Engineer: Which surface of the target does this minibinder cover?

Analyst: It lies across two helices and the neighboring strands and loops of an aminotransferase class I/class II large domain-containing protein from Mesorhizobium soli. Nonpolar patches and exposed backbone sit there among several arginines. All structures and outcomes here are predicted, and none is measured.

Engineer: The target sequence is: MLGQRVATLALQQEKRAYIVARNRALLARNVERLSAWIEAHTPMFHWIAPQAGAMAFLRYNLPIPSEELSRRLRETQSVFVVAGSWFGLDGHLRLGIGGDPDHFAEALRRIELFLAQEFSERA

The 83-residue starting binder, our initial reference, is: SKKRREAIEEAEEYLPDLWDIAIELMKKNGEKDPGPVQGYPPAEPFWDEKTGKVYVKIYLNPPYPPGPKYEIEPFEDILEKLN

Here is the predicted structure of the unmutated complex.
């Protein structure tokens, strides 16, 4: 009885350690992808890579308020980002990076498509 | 406090799983495409001072008008389902 309970707890700890390691690897993939994406769009976007958590804060140089930018991304591309004006920093966006890496890659592609459609003639 | 911080940090190790749960619930509630990037956290762990435990706010729709709907579930219950 006691030995079975100890073995059950050890299996739970092994499962949890696996999940945590997988999640850390997932977040690292998303951070790496975003970092490369921002570099490819310099100087339009800037960020300080997060040390913890699953949120990224981006500053942008586009001539549009963050609430309008967020709304257009949501309405035209189904990309949900938080406008910086919601946290007192207009000219910024907050992106969630804790999701599936393939979904995150698609979101970046949609943001790029939006930028090409809405701001290409400013280049 | 240190205990609050450590409990929240533990729950945050599971954010991808919490977010997957929230996204599946949004789909079940009729959200056709909740978006590939969730700038608003679809699930958010929080510390409840009254019970000294971590709970998870799970959004049932993206944060657009008329506003988000959500459910609250103890993190411990979610963690047991993941095992």
């Amino acid at each position: 009885m006691l030995g079975q309970r100890v073995a059950t707890l050890a299996l739970q700890q092994e499962k949890r350690a696996y999940i945590v390691a997988r999640n850390r690897a997932l977040l690292a993939r998303n951070v790496e992808r975003l970092s490369a994406w921002i570099e490819a769009h310099t100087p339009m976007f800037h960020w300080i890579a997060p040390q913890a958590g699953a949120m990224a804060f981006l500053r942008y140089n586009l001539p549009i308020p963050s609430e309008e930018l967020s709304r257009r991304l949501r309405e035209t591309q189904s990309v949900f980002v938080v406008a910086g004006s919601w946290f007192g920093l207009d000219g910024h966006l907050r992106l969630g990076i804790g999701g599936d890496p393939d979904h995150f890659a698609e979101a970046l592609r949609r943001i790029e498509l939006f930028l090409a459609q809405e701001f290409s003639e400013r280049a | 406090s240190k205990k609050r911080r450590e409990a929240i940090e533990e729950a945050e190790e599971y954010l991808p799983d919490l977010w997957d749960i929230a996204i599946e619930l949004m789909k079940k509630n009729g959200e056709k495409d909740p978006g590939p990037v969730q700038g608003y956290p679809p699930a958010e762990p929080f510390w409840d001072e009254k019970t000294g435990k971590v709970y998870v706010k799970i959004y049932l729709n993206p944060p657009y008008p008329p506003g988000p709907k959500y459910e609250i579930e103890p993190f411990e219950d979610i963690l047991e389902k993941l095992n």

What does Pro36Gln do, in a binder loop?

Analyst: It is predicted to be neutral, so proline stays. Proline rests against target His103 and Ala107. Glutamine instead lies along Glu106 and Arg110 and hydrogen-bonds to the backbone of Ala107, while its own backbone pairs with that of target Phe80. The exchange appears to balance out.

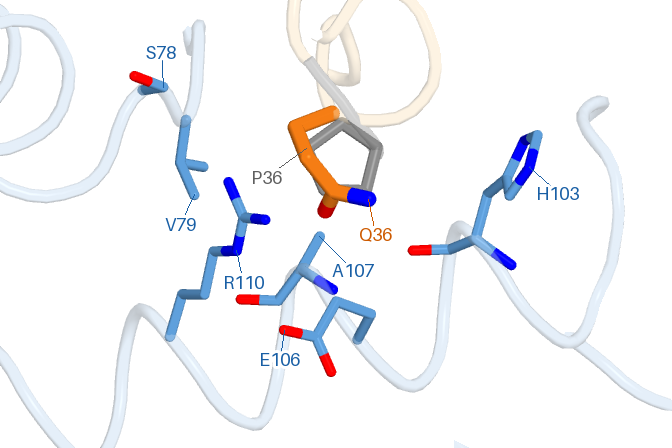
Pro36Gln near target His103, Glu106, Ala107 and Arg110, with the old side chain gray, the new one orange and target residues blue. In every panel, a dashed line is a polar contact in that particular model; the discussion ignores those that don't recur across predictions.

Engineer: How about Glu13Asn/Asp33Arg/Pro62Ala/Tyr64Asn?

Analyst: That variant ranks far lower. The binder loses the salt bridges from Glu13 to target Arg24 and from Asp33 to Arg110, although Arg33 finds a hydrogen bond to Ser78. Ala62 and Asn64 also give up the packing on target Phe80 that proline and tyrosine provide. Any of these losses could contribute.

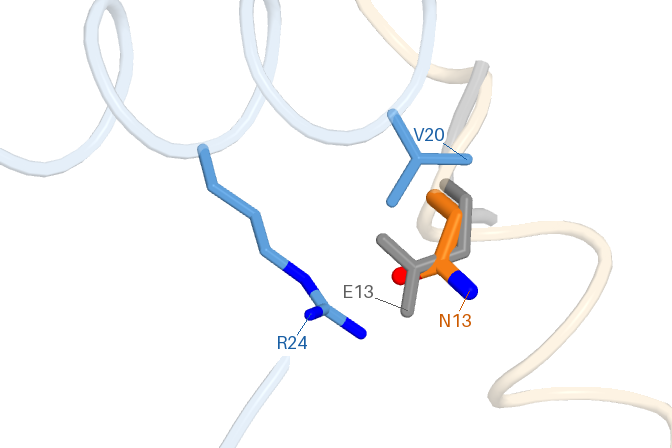
Glu13Asn, one of this variant's substitutions, with target Val20 and Arg24.

Engineer: And Glu13Asn alone, in the binder's first helix?

Analyst: It is a poorer predicted binder, though by less than the combination. Asparagine keeps the packing on target Val20 and the backbone hydrogen bond to Asn23, but offers Arg24 only a hydrogen bond in place of a salt bridge. That suggests the negative charge matters.

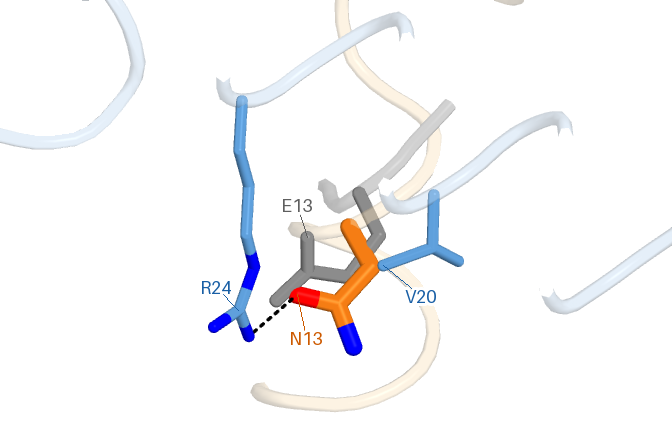
Glu13Asn beside target Val20 and Arg24.

Engineer: What happens with Tyr14His/Asp17Val/Pro36Asp/Tyr40Asp?

Analyst: It is far inferior by the score, and its placement is too uncertain to read new contacts. In the reference, Tyr14 covers target Ile19 and Val20, Asp17 bonds to Arg22 and Asn23, Pro36 touches His103 and Ala107, and Tyr40 lies on Val82. All change character at once, so none can be singled out.

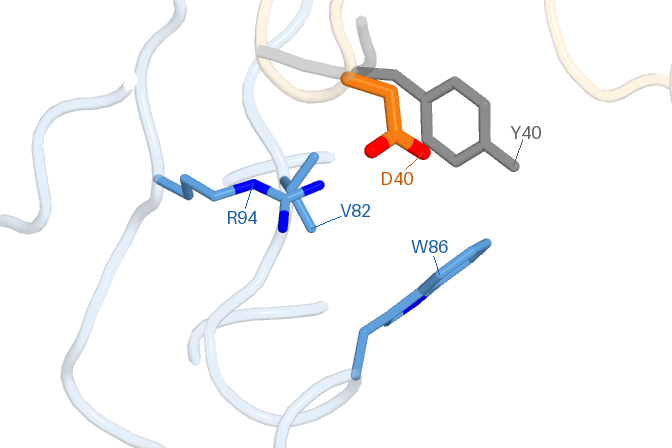
Tyr40Asp near target Val82, Trp86 and Arg94, with the variant laid onto the reference's pose.

Engineer: What about Leu15Ile, in the first helix?

Analyst: This ranks higher and becomes the reference. Leucine only grazes target Ala54, whereas isoleucine settles against it. Branching closer to the backbone probably puts nonpolar bulk where that small side chain can meet it. The gain comes even though binder Val37 loses contact with target Leu95 and Phe104.

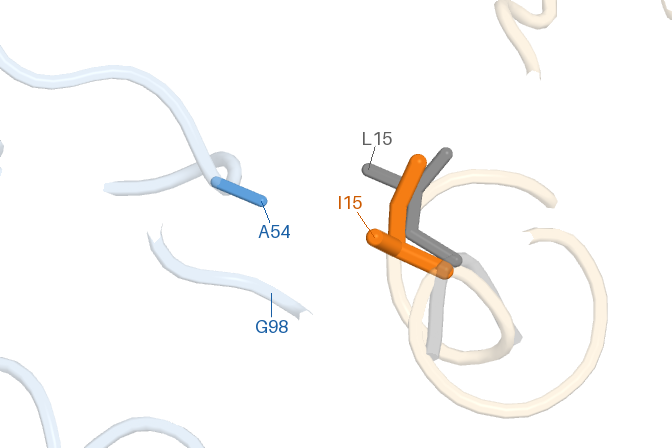
Leu15Ile with target Ala54 and Gly98.

Engineer: Does Val37Thr, in the loop, change anything?

Analyst: The ranking is essentially level, and valine is retained. Valine sits against target Ala107 in this reference, while threonine just brushes Val79 and Phe80. Their similar shapes may explain why the hydroxyl is tolerated.

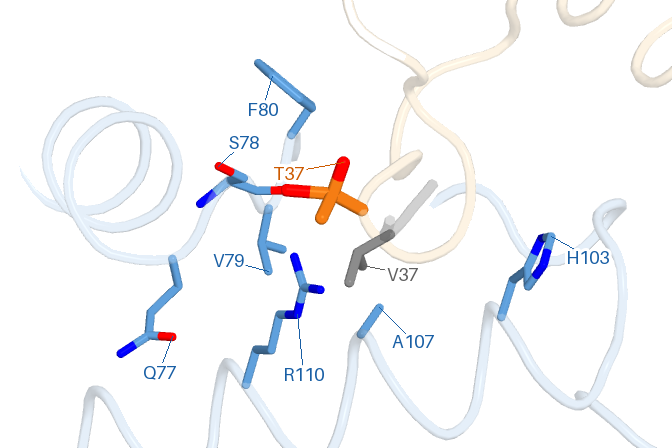
Val37Thr near target Val79, Phe80 and Ala107.

Engineer: And Pro36Ile next door?

Analyst: It is predicted to be beneficial and is carried forward alongside Ile15. Proline now touches only target Arg110, but isoleucine reaches His103 and Ala107 too, and binder Val37 regains target Phe104. Since glutamine brought no gain here, branched hydrocarbon seems to suit this helix face better than a polar group.

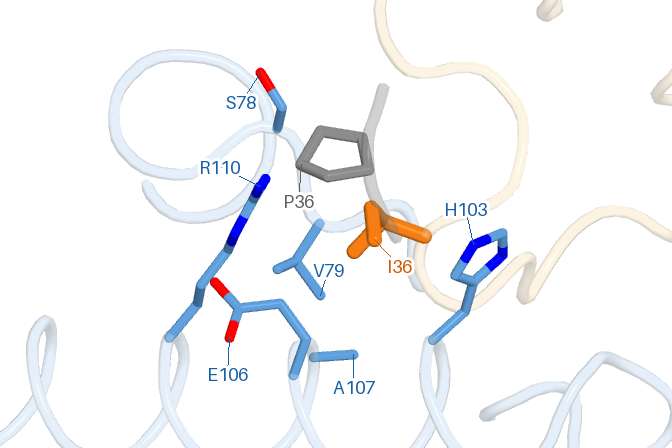
Pro36Ile near target His103, Ala107 and Arg110, with the old binder laid onto the new pose.

Engineer: How does Ile15Gln compare?

Analyst: It ranks lower, so isoleucine remains. Glutamine leaves target Ala54 and only skims Gly98. Binder Trp19 also loses Ala54 and Met55, and Ile36 loses His103. A compact nonpolar side chain at position 15 may help seat the surrounding patch.

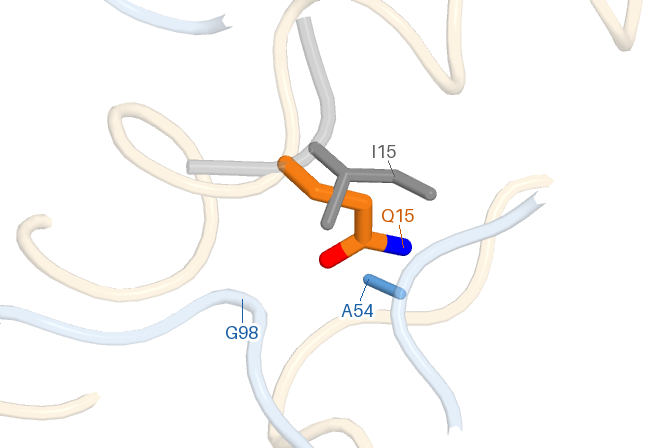
Ile15Gln with target Ala54 and Gly98.

Engineer: What of Glu13Met/Gly35His/Val37Ile/Tyr64Trp?

Analyst: The combination is predicted to be deleterious. Met13 cannot form the salt bridge to target Arg24. His35 adds packing on Glu106 and Arg110, but binder Ile36 loses its hold on that helix. Ile37 gives up valine's nonpolar contacts and backbone bond to target Phe80, and Trp64 keeps Arg74 but leaves Phe80. The loop may be crowded, though the causes cannot be separated.

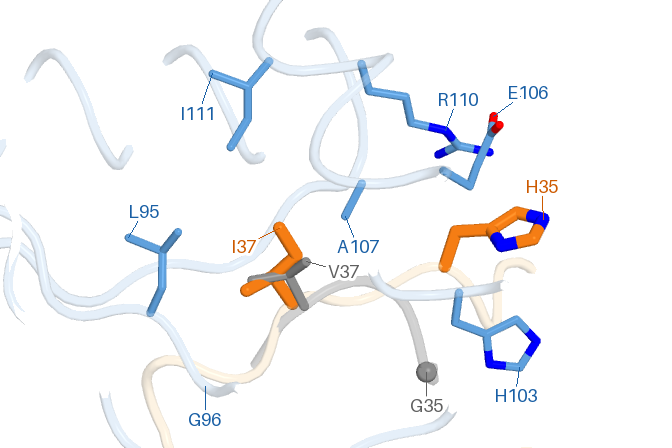
Val37Ile and Gly35His near target Leu95, Glu106, Ala107 and Arg110.

Engineer: What does Asn83Gln do at the binder's C-terminus?

Analyst: It scores about the same and is not adopted. A backbone hydrogen bond to target Lys15 gives way to packing along Gln12, Lys15 and Arg16. Elsewhere, binder Gln38 gains a backbone bond to target Phe80 and Tyr64 loses Arg74, with no evident net benefit.

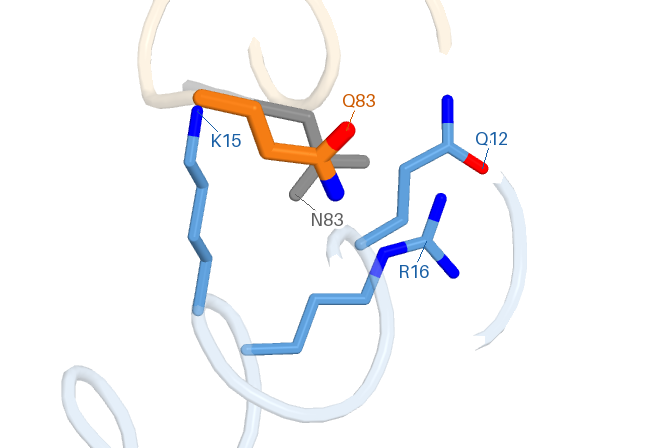
Asn83Gln with target Gln12, Lys15 and Arg16.

Engineer: And Trp19Leu, in the first helix?

Analyst: The result is a poorer predicted binder. Tryptophan spans target Ala54, Met55, Gly96 and Gly98, while leucine reaches only Gly98. Glycines leave backbone exposed, and a broad, flat ring probably covers it better. New contacts elsewhere, including those with target Gly53, do not compensate.

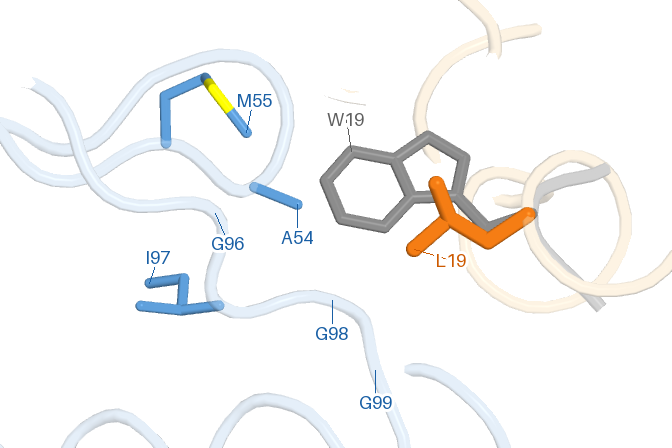
Trp19Leu near target Ala54, Met55, Gly96 and Gly98.

Engineer: How does Gln38Phe fare in the loop?

Analyst: It is predicted to be neutral, and glutamine stays. Either residue makes the same backbone-to-backbone hydrogen bond with target Gly96, which plausibly explains why the side chain matters so little.

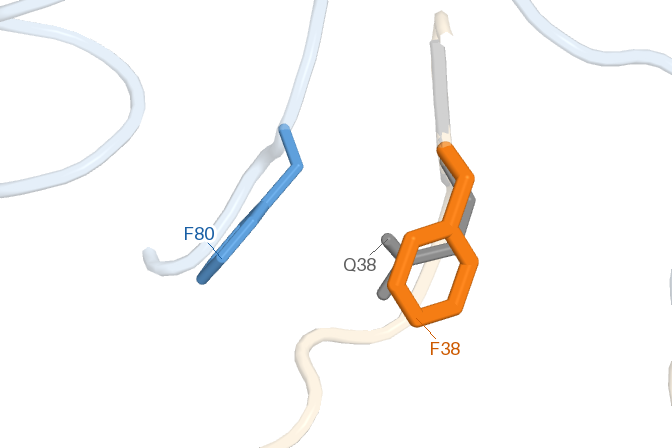
Gln38Phe with target Phe80.

Engineer: What about Tyr40Asp by itself?

Analyst: It is inferior by the score. Aspartate still touches target Val82 and even forms a salt bridge with Arg94. However, binder Gly39 loses its backbone hydrogen bond to that arginine, Trp19 loses target Ala54, and Ile36 shifts from His103 toward Ser78. The new charge pair apparently does not repay the missing ring and the rearrangement.

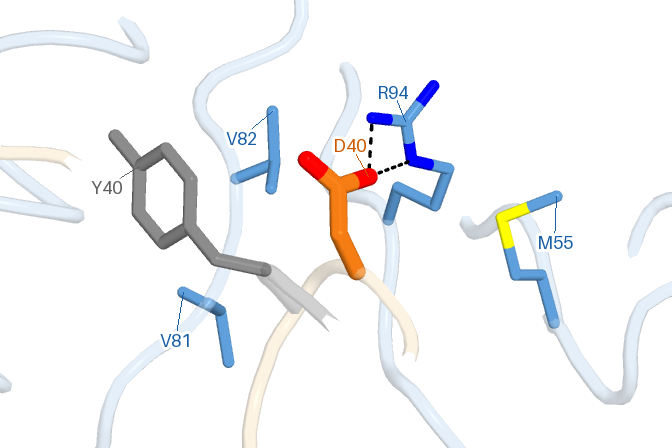
Tyr40Asp near target Met55, Val82 and Arg94.

Engineer: And Trp19Ile?

Analyst: It ranks below the reference. Isoleucine touches target Gly98 and Gly99 but abandons Ala54, Met55 and Gly96. As with leucine, being nonpolar seems insufficient without tryptophan's reach.

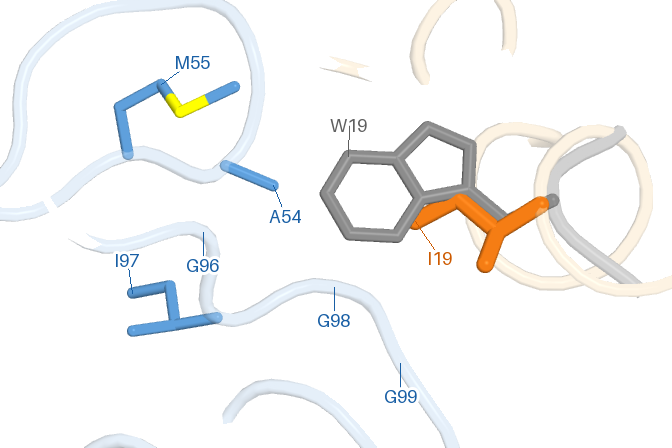
Trp19Ile near target Ala54, Met55, Gly96, Gly98 and Gly99.

Engineer: What does Pro16Leu do in the same helix?

Analyst: It is predicted to be strongly deleterious. Leucine keeps proline's contacts with target Asn23 and Leu26 and adds Leu27 and Gly98, while binder Tyr14 loses Val20 and Tyr40 moves from Val82 to Phe80. The contacts do not explain so large a drop. Proline's compact ring or its backbone constraint may be needed to position the helix.

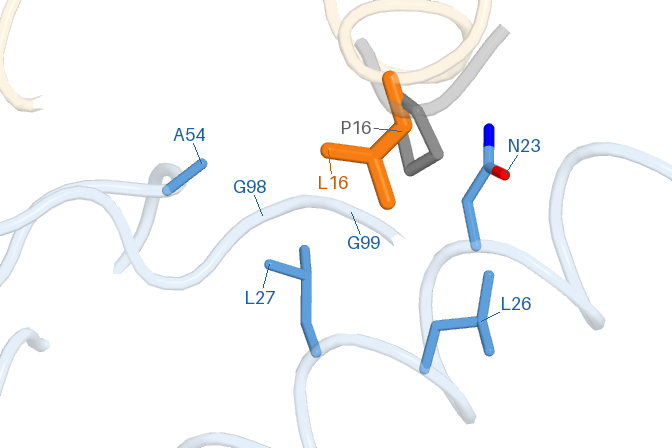
Pro16Leu near target Asn23, Leu26, Leu27 and Gly98.

Engineer: How about Glu31Phe/Pro65Ala/Leu79Tyr/Asn83Gln?

Analyst: This variant is superior by the score and becomes the reference. Loop positions 31 and 65 have no stable target contact before or after. In the second helix, Tyr79 only grazes target Arg16, where leucine packs, and Gln83 trades the backbone bond to Lys15 for light contacts nearby. Binder Glu10 gains a salt bridge to Arg16 and Gln38 a backbone bond to Phe80, while Tyr14 loses Val20 and Tyr64 loses Arg74. The benefit may be indirect. Asn83Gln alone is neutral, and no single substitution can take the credit.

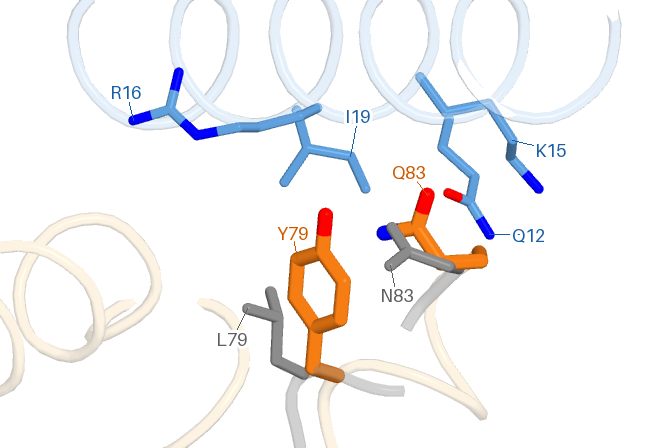
Asn83Gln and Leu79Tyr with target Gln12, Lys15, Arg16 and Ile19.

Engineer: Which design comes out best overall?

Analyst: The one carrying Leu15Ile/Glu31Phe/Pro36Ile/Pro65Ala/Leu79Tyr/Asn83Gln. It ranks far above the start, with a confidently predicted interface. Its sequence is: SKKRREAIEEAEEYIPDLWDIAIELMKKNGFKDPGIVQGYPPAEPFWDEKTGKVYVKIYLNPPYAPGPKYEIEPFEDIYEKLQ

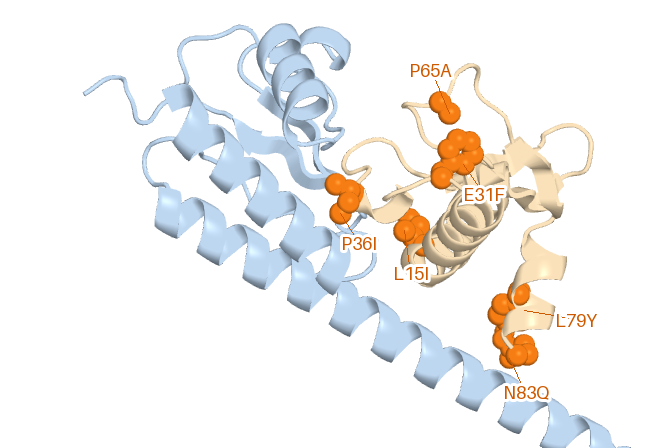
The whole final complex, with the target pale blue, the binder pale orange and side chains that differ from the start as orange spheres.

Engineer: So what does this target want from a binder?

Analyst: In the binder's first helix, the predictions favor a broad aromatic at position 19 over the target's glycine-rich patch, isoleucine at 15 against Ala54, proline at 16 against Asn23 and Leu26, and an acid at 13 for Arg24. Binder Glu10, Asp17 and Asp33 also pair with target Arg16, Arg22 and Arg110, though their individual worth is untested.

In the loop, they favor isoleucine at 36, finally resting on target Val79, Glu106 and Arg110, and tyrosine at 40 on Phe80 and Val82. The backbone of binder residues 38 and 39 bonds to target Phe80, which Pro63 and Tyr64 also cover. Threonine at 37 and phenylalanine at 38 are tolerated.

The predictions disfavor smaller aliphatic residues at 19, glutamine at 15, leucine at 16, an uncharged residue at 13 and aspartate at 40. An added contact or salt bridge can still accompany a lower rank, so each is best judged together with what shifts around it.